Engineer: The target is a bacterial putative pre-16S rRNA nuclease: MPDPGNRRLLAFDFGTRRIGVASGQEMLGTGQPLAMLPARDGIPDWQQIEALLADWQPDIVLVGLPLNMDDTENEMCARARKFGKRLHGRYHVTVEMVDERLTSYEAKGEVMAGGGSRDFGRHGVDDRAAVLILETWCREQAG

The starting minibinder is: QSPQVRMIMEAFRSSVERLVRNPKASDARAERMFRVYIDQVVEKLRRMGYPELAEEFRRRQEKYIPVIMEERRRFKEEAERQ

Here is the predicted structure of the unmutated complex.
């Protein structure tokens, strides 16, 4: 098992029209949104992806896996897995899929418990999805 | 300071060192990345219950942005001479 030190992370919230991106560090366990990339039928501008990877030089890339609540996969899961395979194939980065259902406890509580005056006005719920993916992964790695 | 705060500061220092030594990002992107690293630490400190420390950290680090960018430029120049 790698040292659970300070690996650098990029997380992707895959969607067919937009792909959310967040940056974070394993030791801190906090993420920050970087971008919402446009996509056409799940295909982003790969130059934008390449620039993010070159800038941030992540040790691991995370991609959300939007499983159904009954643990079955759906079409979006297949699309997200394909996106992860394309990241690995194009850029030779380590990719891990993150079960998005595991984000739902605290993420939903954060979103649902807040009033209309929370930071959602600047970032929105979709903007936070990649951050939640990243932070969930960090919690799973913590001892 | 607590051991956890020391670890956070070391993580920040490590990220800044990597940013300074990575010449591939443009200066504008590097400054944006530095600000993101600041935000990550600020958020962590706030979650730990240290909002005043988080704000002081932000103010201090924002003052040093030009210094970090100059260190980056010097590193790039030295690398090019070799």
């Amino acid at each position: 098992m790698p040292d659970p030190g300070n690996r650098r992370l990029l997380a992707f919230d895959f969607g067919t029209r937009r792909i959310g991106v967040a940056s974070g560090q394993e030791m801190l366990g906090t993420g920050q949104p970087l971008a919402m990339l446009p996509a056409r039928d799940g295909i982003p501008d790969w130059q934008q992806i390449e620039a993010l990877l070159a800038d941030w030089q992540p040790d691991i890339v995370l991609v959300g896996l939007p499983l159904n609540m009954d643990d079955t996969e759906n079409e979006m899961c297949a699309r997200a897995r394909k996106f992860g395979k394309r990241l690995h194939g194009r850029y030779h980065v380590t990719v891990e899929m993150v079960d998005e259902r595991l984000t739902s406890y605290e993420a939903k509580g954060e979103v649902m418990a807040g009033g209309g005056s929370r930071d959602f006005g600047r970032h929105g719920v979709d903007d936070r999805a990649a951050v939640l993916i990243l932070e969930t992964w960090c919690r799973e790695q913590a001892g | 300071q607590s051991p956890q705060v020391r670890m956070i500061m070391e993580a920040f220092r490590s990220s800044v060192e990597r940013l300074v030594r990575n010449p591939k990002a443009s200066d504008a992107r590097a400054e944006r990345m530095f600000r993101v690293y600041i935000d990550q630490v600020v958020e962590k400190l706030r979650r730990m219950g240290y909002p005043e420390l988080a704000e002081e950290f932000r103010r201090r680090q924002e003052k040093y942005i030009p210094v970090i960018m100059e260190e980056r430029r010097r590193f790039k120049e030295e690398a090019e001479r070799q």

Analyst: All structures and outcomes here are computed, with a model's interface score standing in for binding measurements.

Engineer: The first step makes the replacements I8F and Q40R in the binder. What happens?

Analyst: The modelled interface deteriorates sharply. In the starting design, our baseline, Ile8 rests against the target's Leu28, and Gln40 hydrogen-bonds to the target's Ser23 and Gln25. Both new side chains are larger and may not fit, but the model cannot place the variant reliably.

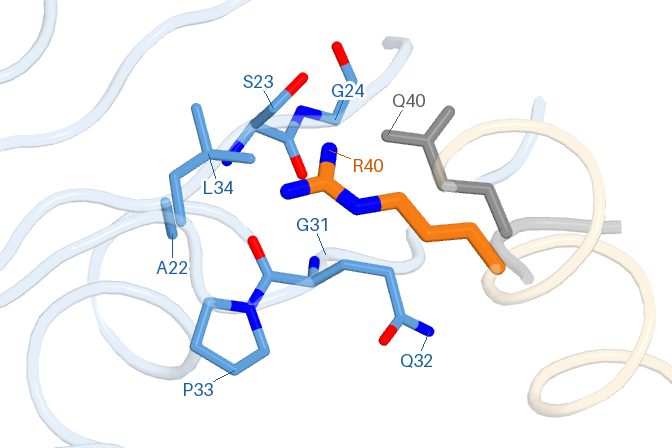
Q40R near the target's Ser23, Gly24 and Gln32, overlaid on the baseline pose, with the old side chain gray, the new one orange and target residues blue. The close-ups each come from a single predicted structure, whose polar contacts are dashed; the discussion ignores those that don't recur across predictions.

Engineer: What about N22Y with Q40Y?

Analyst: That is a much poorer predicted binder, again without a dependable pose. The binder's loop residue Asn22 only grazes the target, whereas Gln40 sits against the target's Gly24. A rigid aromatic ring may crowd that site, though either tyrosine could be responsible.

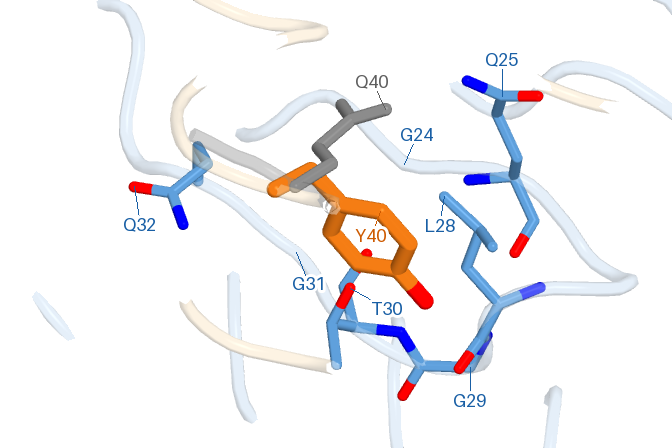
Q40Y overlaid on the baseline pose, near the target's Gly24, Gln25 and Thr30.

Engineer: And M33Q, K44E and R47Y together?

Analyst: Far inferior by the score, with the docking left uncertain. All three alter contacts on the binder's second helix: Met33 with the target's Asp55 and Trp56, and Lys44 and Arg47 with its Thr30. Tyrosine also cannot reproduce Arg47's salt bridge to the target's Glu135.

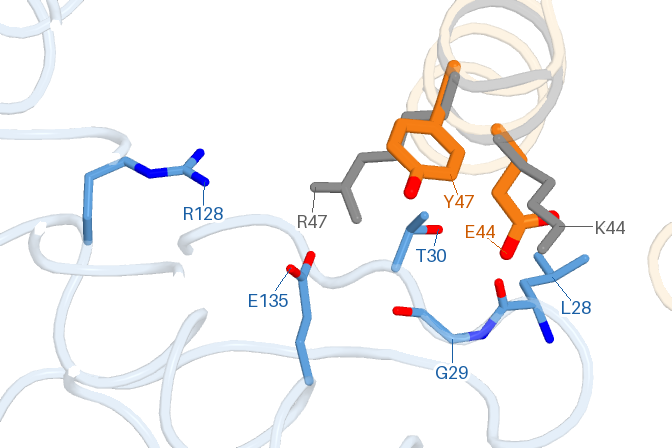
R47Y and K44E overlaid on the baseline pose, near the target's Thr30, Arg128 and Glu135.

Engineer: How do S15M and Q40L fare?

Analyst: The modelled interface improves greatly, and this becomes the baseline. On the first helix, Met15 lies against the target's Gln25, where serine made a hydrogen bond. Leu40 gives up glutamine's side-chain hydrogen bonds but nestles against the target's Gly24, Thr30, Gly31 and Gln32, keeping the backbone bond to Thr30. Glycines leave room for close approach, so nonpolar packing plausibly outweighs the lost bonds. The two replacements share the credit.

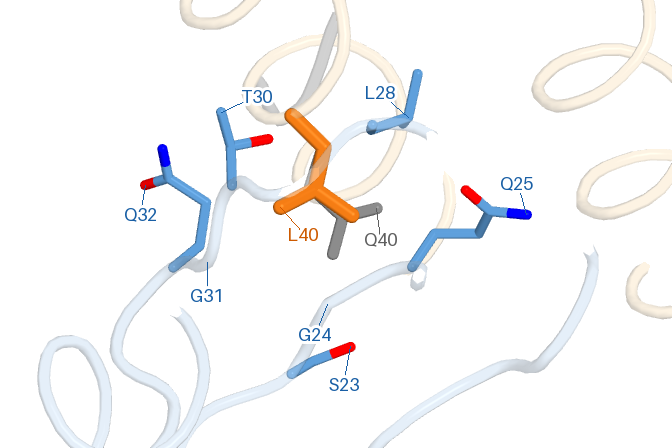
Q40L beside the target's Gly24, Thr30, Gly31 and Gln32.

Engineer: From that baseline, what do A25G, R29L and R47L do?

Analyst: They make it less likely to bind, by the model. Leu29 still touches the target's Asp55 and Leu47 just brushes its Thr30, but the arginines' salt bridges to Asp55 and Glu135 vanish. The binder's loop loosens too: Gly25 loses alanine's faint contact, and Asn22 loses its hydrogen bonds. Leucine seems a poor substitute opposite these acidic residues.

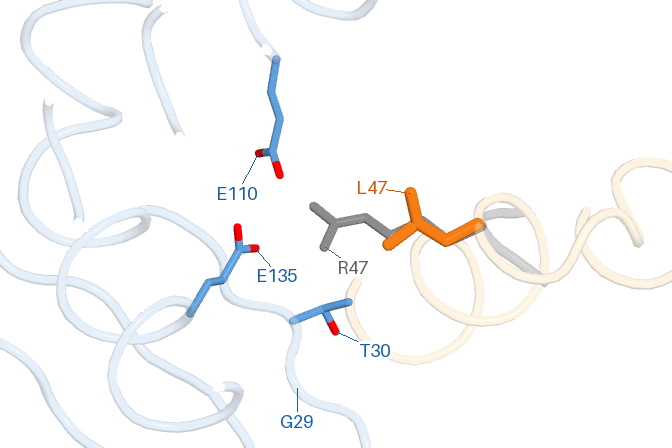
R47L with the target's Thr30 and Glu135.

Engineer: Next come M7K, N22D and L40I.

Analyst: The result is a far poorer predicted binder, with no trustworthy placement. Lys7 puts a charge where methionine meets the target's Met27. Asp22 lacks the amide donor of Asn22, which bonds to the backbone of the target's Ala54 and Asp55. Isoleucine branches closer to the backbone than leucine and may fit differently. Any of these could matter.

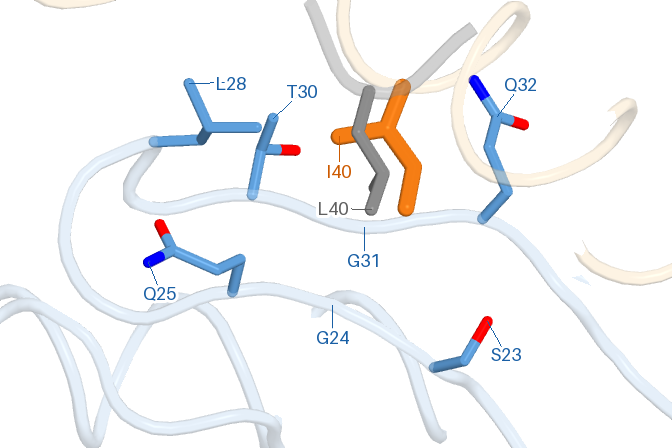
L40I near the target's Gly24, Thr30 and Gln32.

Engineer: What follows from S14T, N22S and S26K?

Analyst: The variant is inferior by the score. The binder's Thr14 skims the target's Asn6 as serine did, and position 26 makes no lasting contact either way. The clearest difference is that the shorter Ser22 loses asparagine's hydrogen bonds to the target backbone and merely grazes the target's Gln57, which may explain the decline.

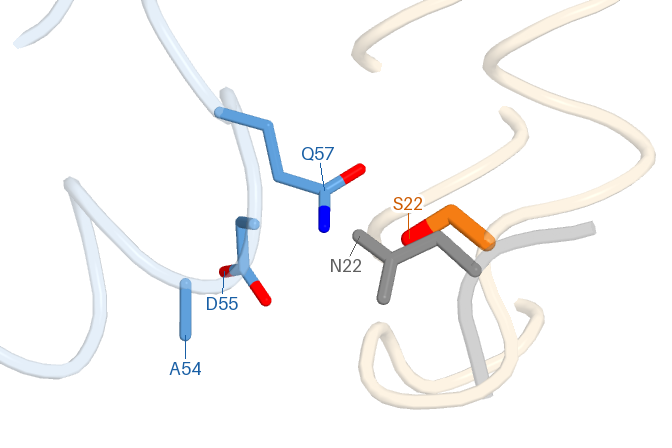
N22S beside the target's Ala54, Asp55 and Gln57.

Engineer: Suppose we pair D39N with L40K.

Analyst: The pair is much less likely to bind, by the model, which finds no convincing pose. Asn39 is a modest change beside the target's Gln32. Lys40 brings a charge into leucine's close-fitting site, so it is the likelier cause, although it is not tested alone.

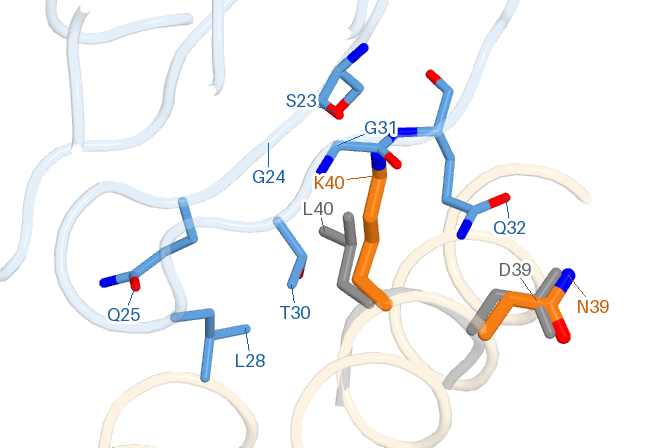
L40K and D39N overlaid on the baseline pose, near the target's Gly24, Thr30 and Gln32.

Engineer: How about R18M, D39F and R47P?

Analyst: The modelled interface deteriorates badly. Met18 removes a positive charge beside the target's Arg8, but also the salt bridge to its Asp59. Phe39 keeps touching the target's Gln32, while the binder's Leu40 loses that contact. Pro47 forfeits the bridge to the target's Glu135 and may distort the helix.

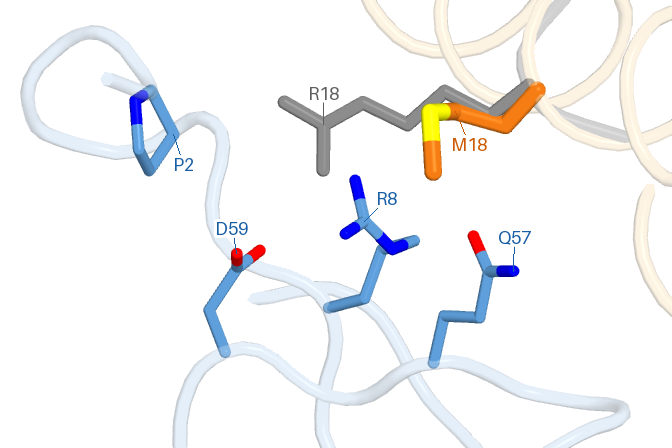
R18M with the target's Arg8, Gln57 and Asp59.

Engineer: And K24H with M33H?

Analyst: Greatly inferior by the score. His33 keeps methionine's contacts with the target's Asp55 and Trp56, even adding a hydrogen bond to the Asp55 backbone. However, His24 loses lysine's contact with the target's Ala54, the binder's Asn22 loses its bond there, and its Val36 leaves the target's Leu34. Those losses may outweigh the new bond.

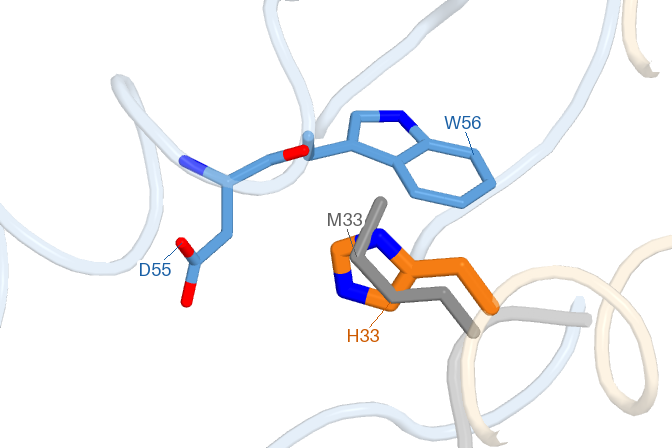
M33H against the target's Asp55 and Trp56.

Engineer: Where do S14N, Y37H and R47E take us?

Analyst: To a much poorer predicted binder whose position is unresolved. The binder's Ser14 is peripheral, while its Tyr37 leans on the target's Trp56. Glu47 turns a salt-bridge partner of the target's Glu135 into a like charge, so repulsion is a reasonable suspect.

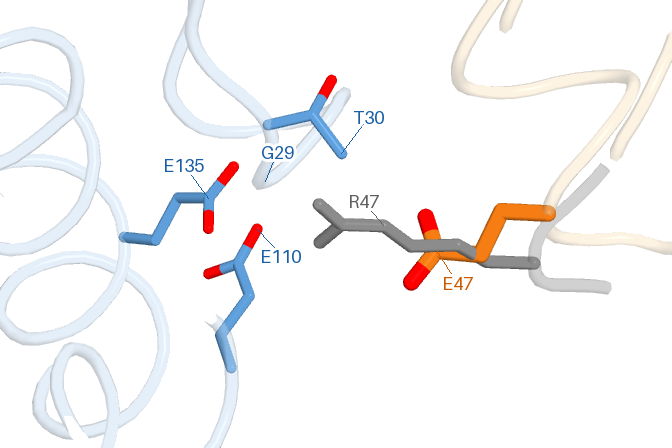
R47E near the target's Thr30 and Glu135.

Engineer: What is the effect of Y37D, D39A and R59A?

Analyst: The modelled interface improves, and all three enter the baseline. Asp37 trades tyrosine's contact with the target's Trp56 for a salt bridge to its Arg8. Ala39 still touches the target's Gln32, and binder position 59, on the third helix, stays out of the interface. The binder's Arg18 now avoids Arg8 and bonds to the target's Gln57 backbone, while Met15 gains the target's Arg8 and Leu28. Better charge pairing is a plausible reason, though no replacement is isolated.

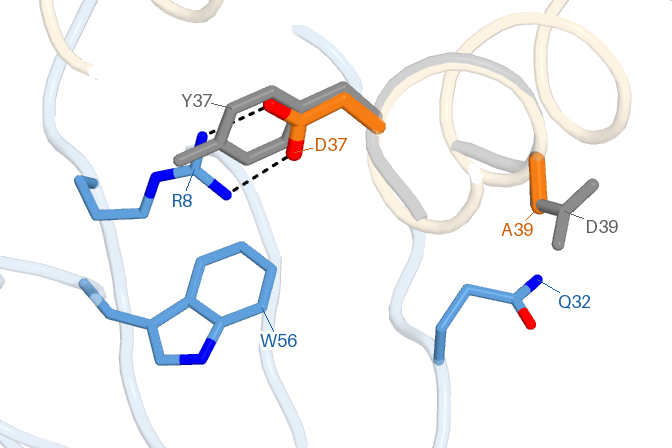
Y37D and D39A with the target's Arg8, Gln32 and Trp56.

Engineer: On that baseline, what about A25V and M33N?

Analyst: It is about level by the score, so the baseline stays. Val25 makes fuller contact with the target's Asp55 than alanine did. Asn33 hydrogen-bonds to that aspartate and, like methionine, touches the target's Trp56, with no evident net gain.

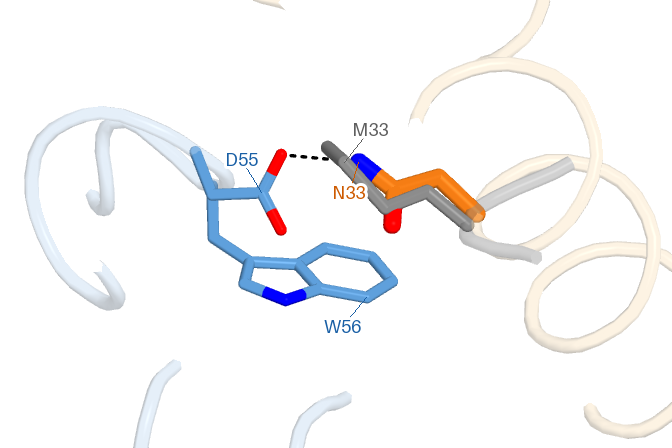
M33N beside the target's Asp55 and Trp56.

Engineer: Consider M15D, R32F and V36N.

Analyst: That variant is far less likely to bind, by the model. Asp15 forms a salt bridge with the target's Arg8 but loses methionine's contacts with Gln25 and Leu28. Asn36 bonds to the target's Ser23 but leaves Gln32 and Leu34, although Phe32 now reaches Leu34, which arginine did not. The binder's Arg18 also returns close to Arg8. The new polar bonds apparently cannot repay the lost packing.

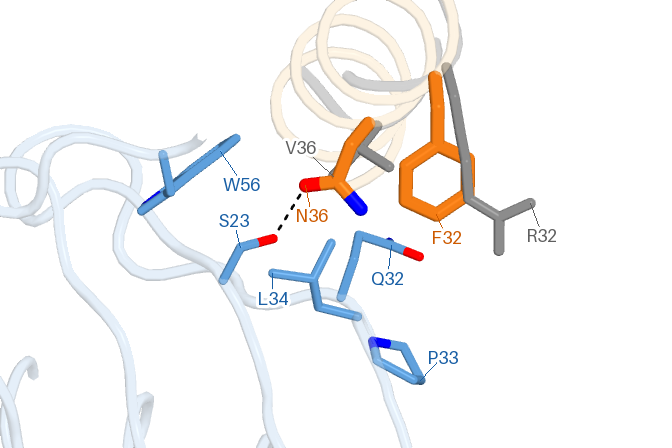
V36N and R32F with the target's Ser23, Gln32, Leu34 and Trp56.

Engineer: What do R18Y and V36A give?

Analyst: A large deterioration in the modelled interface. Tyr18 makes no persistent contact, losing arginine's links to the target's Gln57 and Asp59. The smaller Ala36 retains the target's Trp56 but no longer reaches Gln32 or Leu34. Both helices lose contacts, and either loss could be decisive.

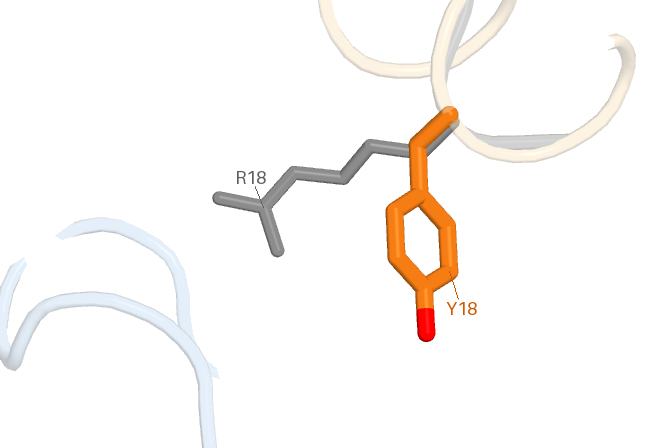
R18Y with the old binder overlaid on the new pose and no target residue near enough to draw.

Engineer: And M33N with Y50R?

Analyst: The result is a comparable predicted binder, and the baseline stands. Binder position 50 stays clear of the target with either side chain. Asn33 keeps the target's Trp56 but this time loses Asp55. Two level results suggest that asparagine is tolerated here.

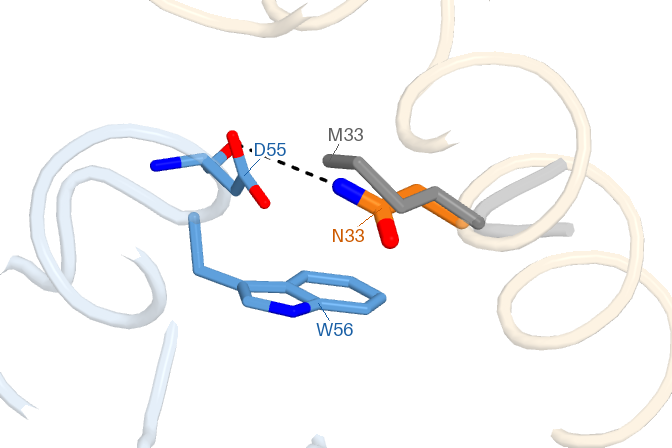
M33N with the target's Asp55 and Trp56.

Engineer: Which design is best overall?

Analyst: The one carrying S15M, Y37D, D39A, Q40L and R59A, a far better predicted binder than the start, with a confidently modelled interface: QSPQVRMIMEAFRSMVERLVRNPKASDARAERMFRVDIALVVEKLRRMGYPELAEEFRARQEKYIPVIMEERRRFKEEAERQ

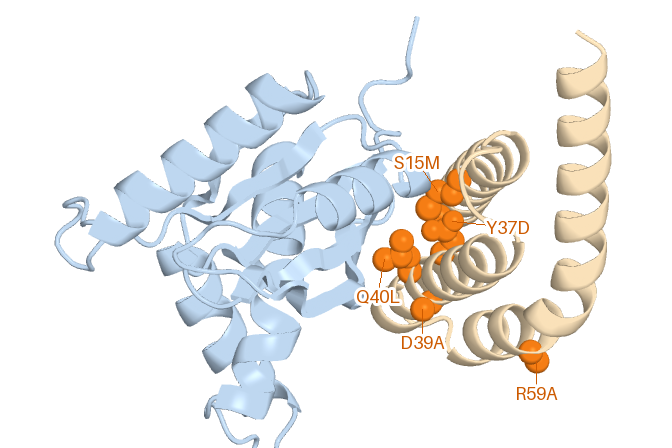
The final complex, with the target pale blue, the binder pale orange and side chains that differ from the start as orange spheres.

Engineer: So what does this target want from a binder?

Analyst: The predictions favor a nonpolar center surrounded by matched charges. In the center, the binder's Leu40 fits against the target's Gly24 and Thr30 to Gln32, Val36 against Leu34 and Trp56, and Met15 against Gln25 and Leu28. The binder's Met7, Ile8 and Ala11 cover the target's Met27 and Leu28.

Around these, the predictions favor acidic Asp37 facing the target's Arg8, and arginines at binder positions 18, 29 and 47 facing its Asp59, Asp55 and Glu135. The binder's Asn22 supplies a hydrogen bond to the target backbone, position 33 accepts methionine or asparagine, and alanine suffices at 39.

They disfavor charged or aromatic residues at binder position 40, where even isoleucine is doubtful, along with aspartate at 15, a smaller or polar residue at 36, and loss of Asn22 or those arginines. Since every step combines replacements, these preferences are inferences rather than isolated effects.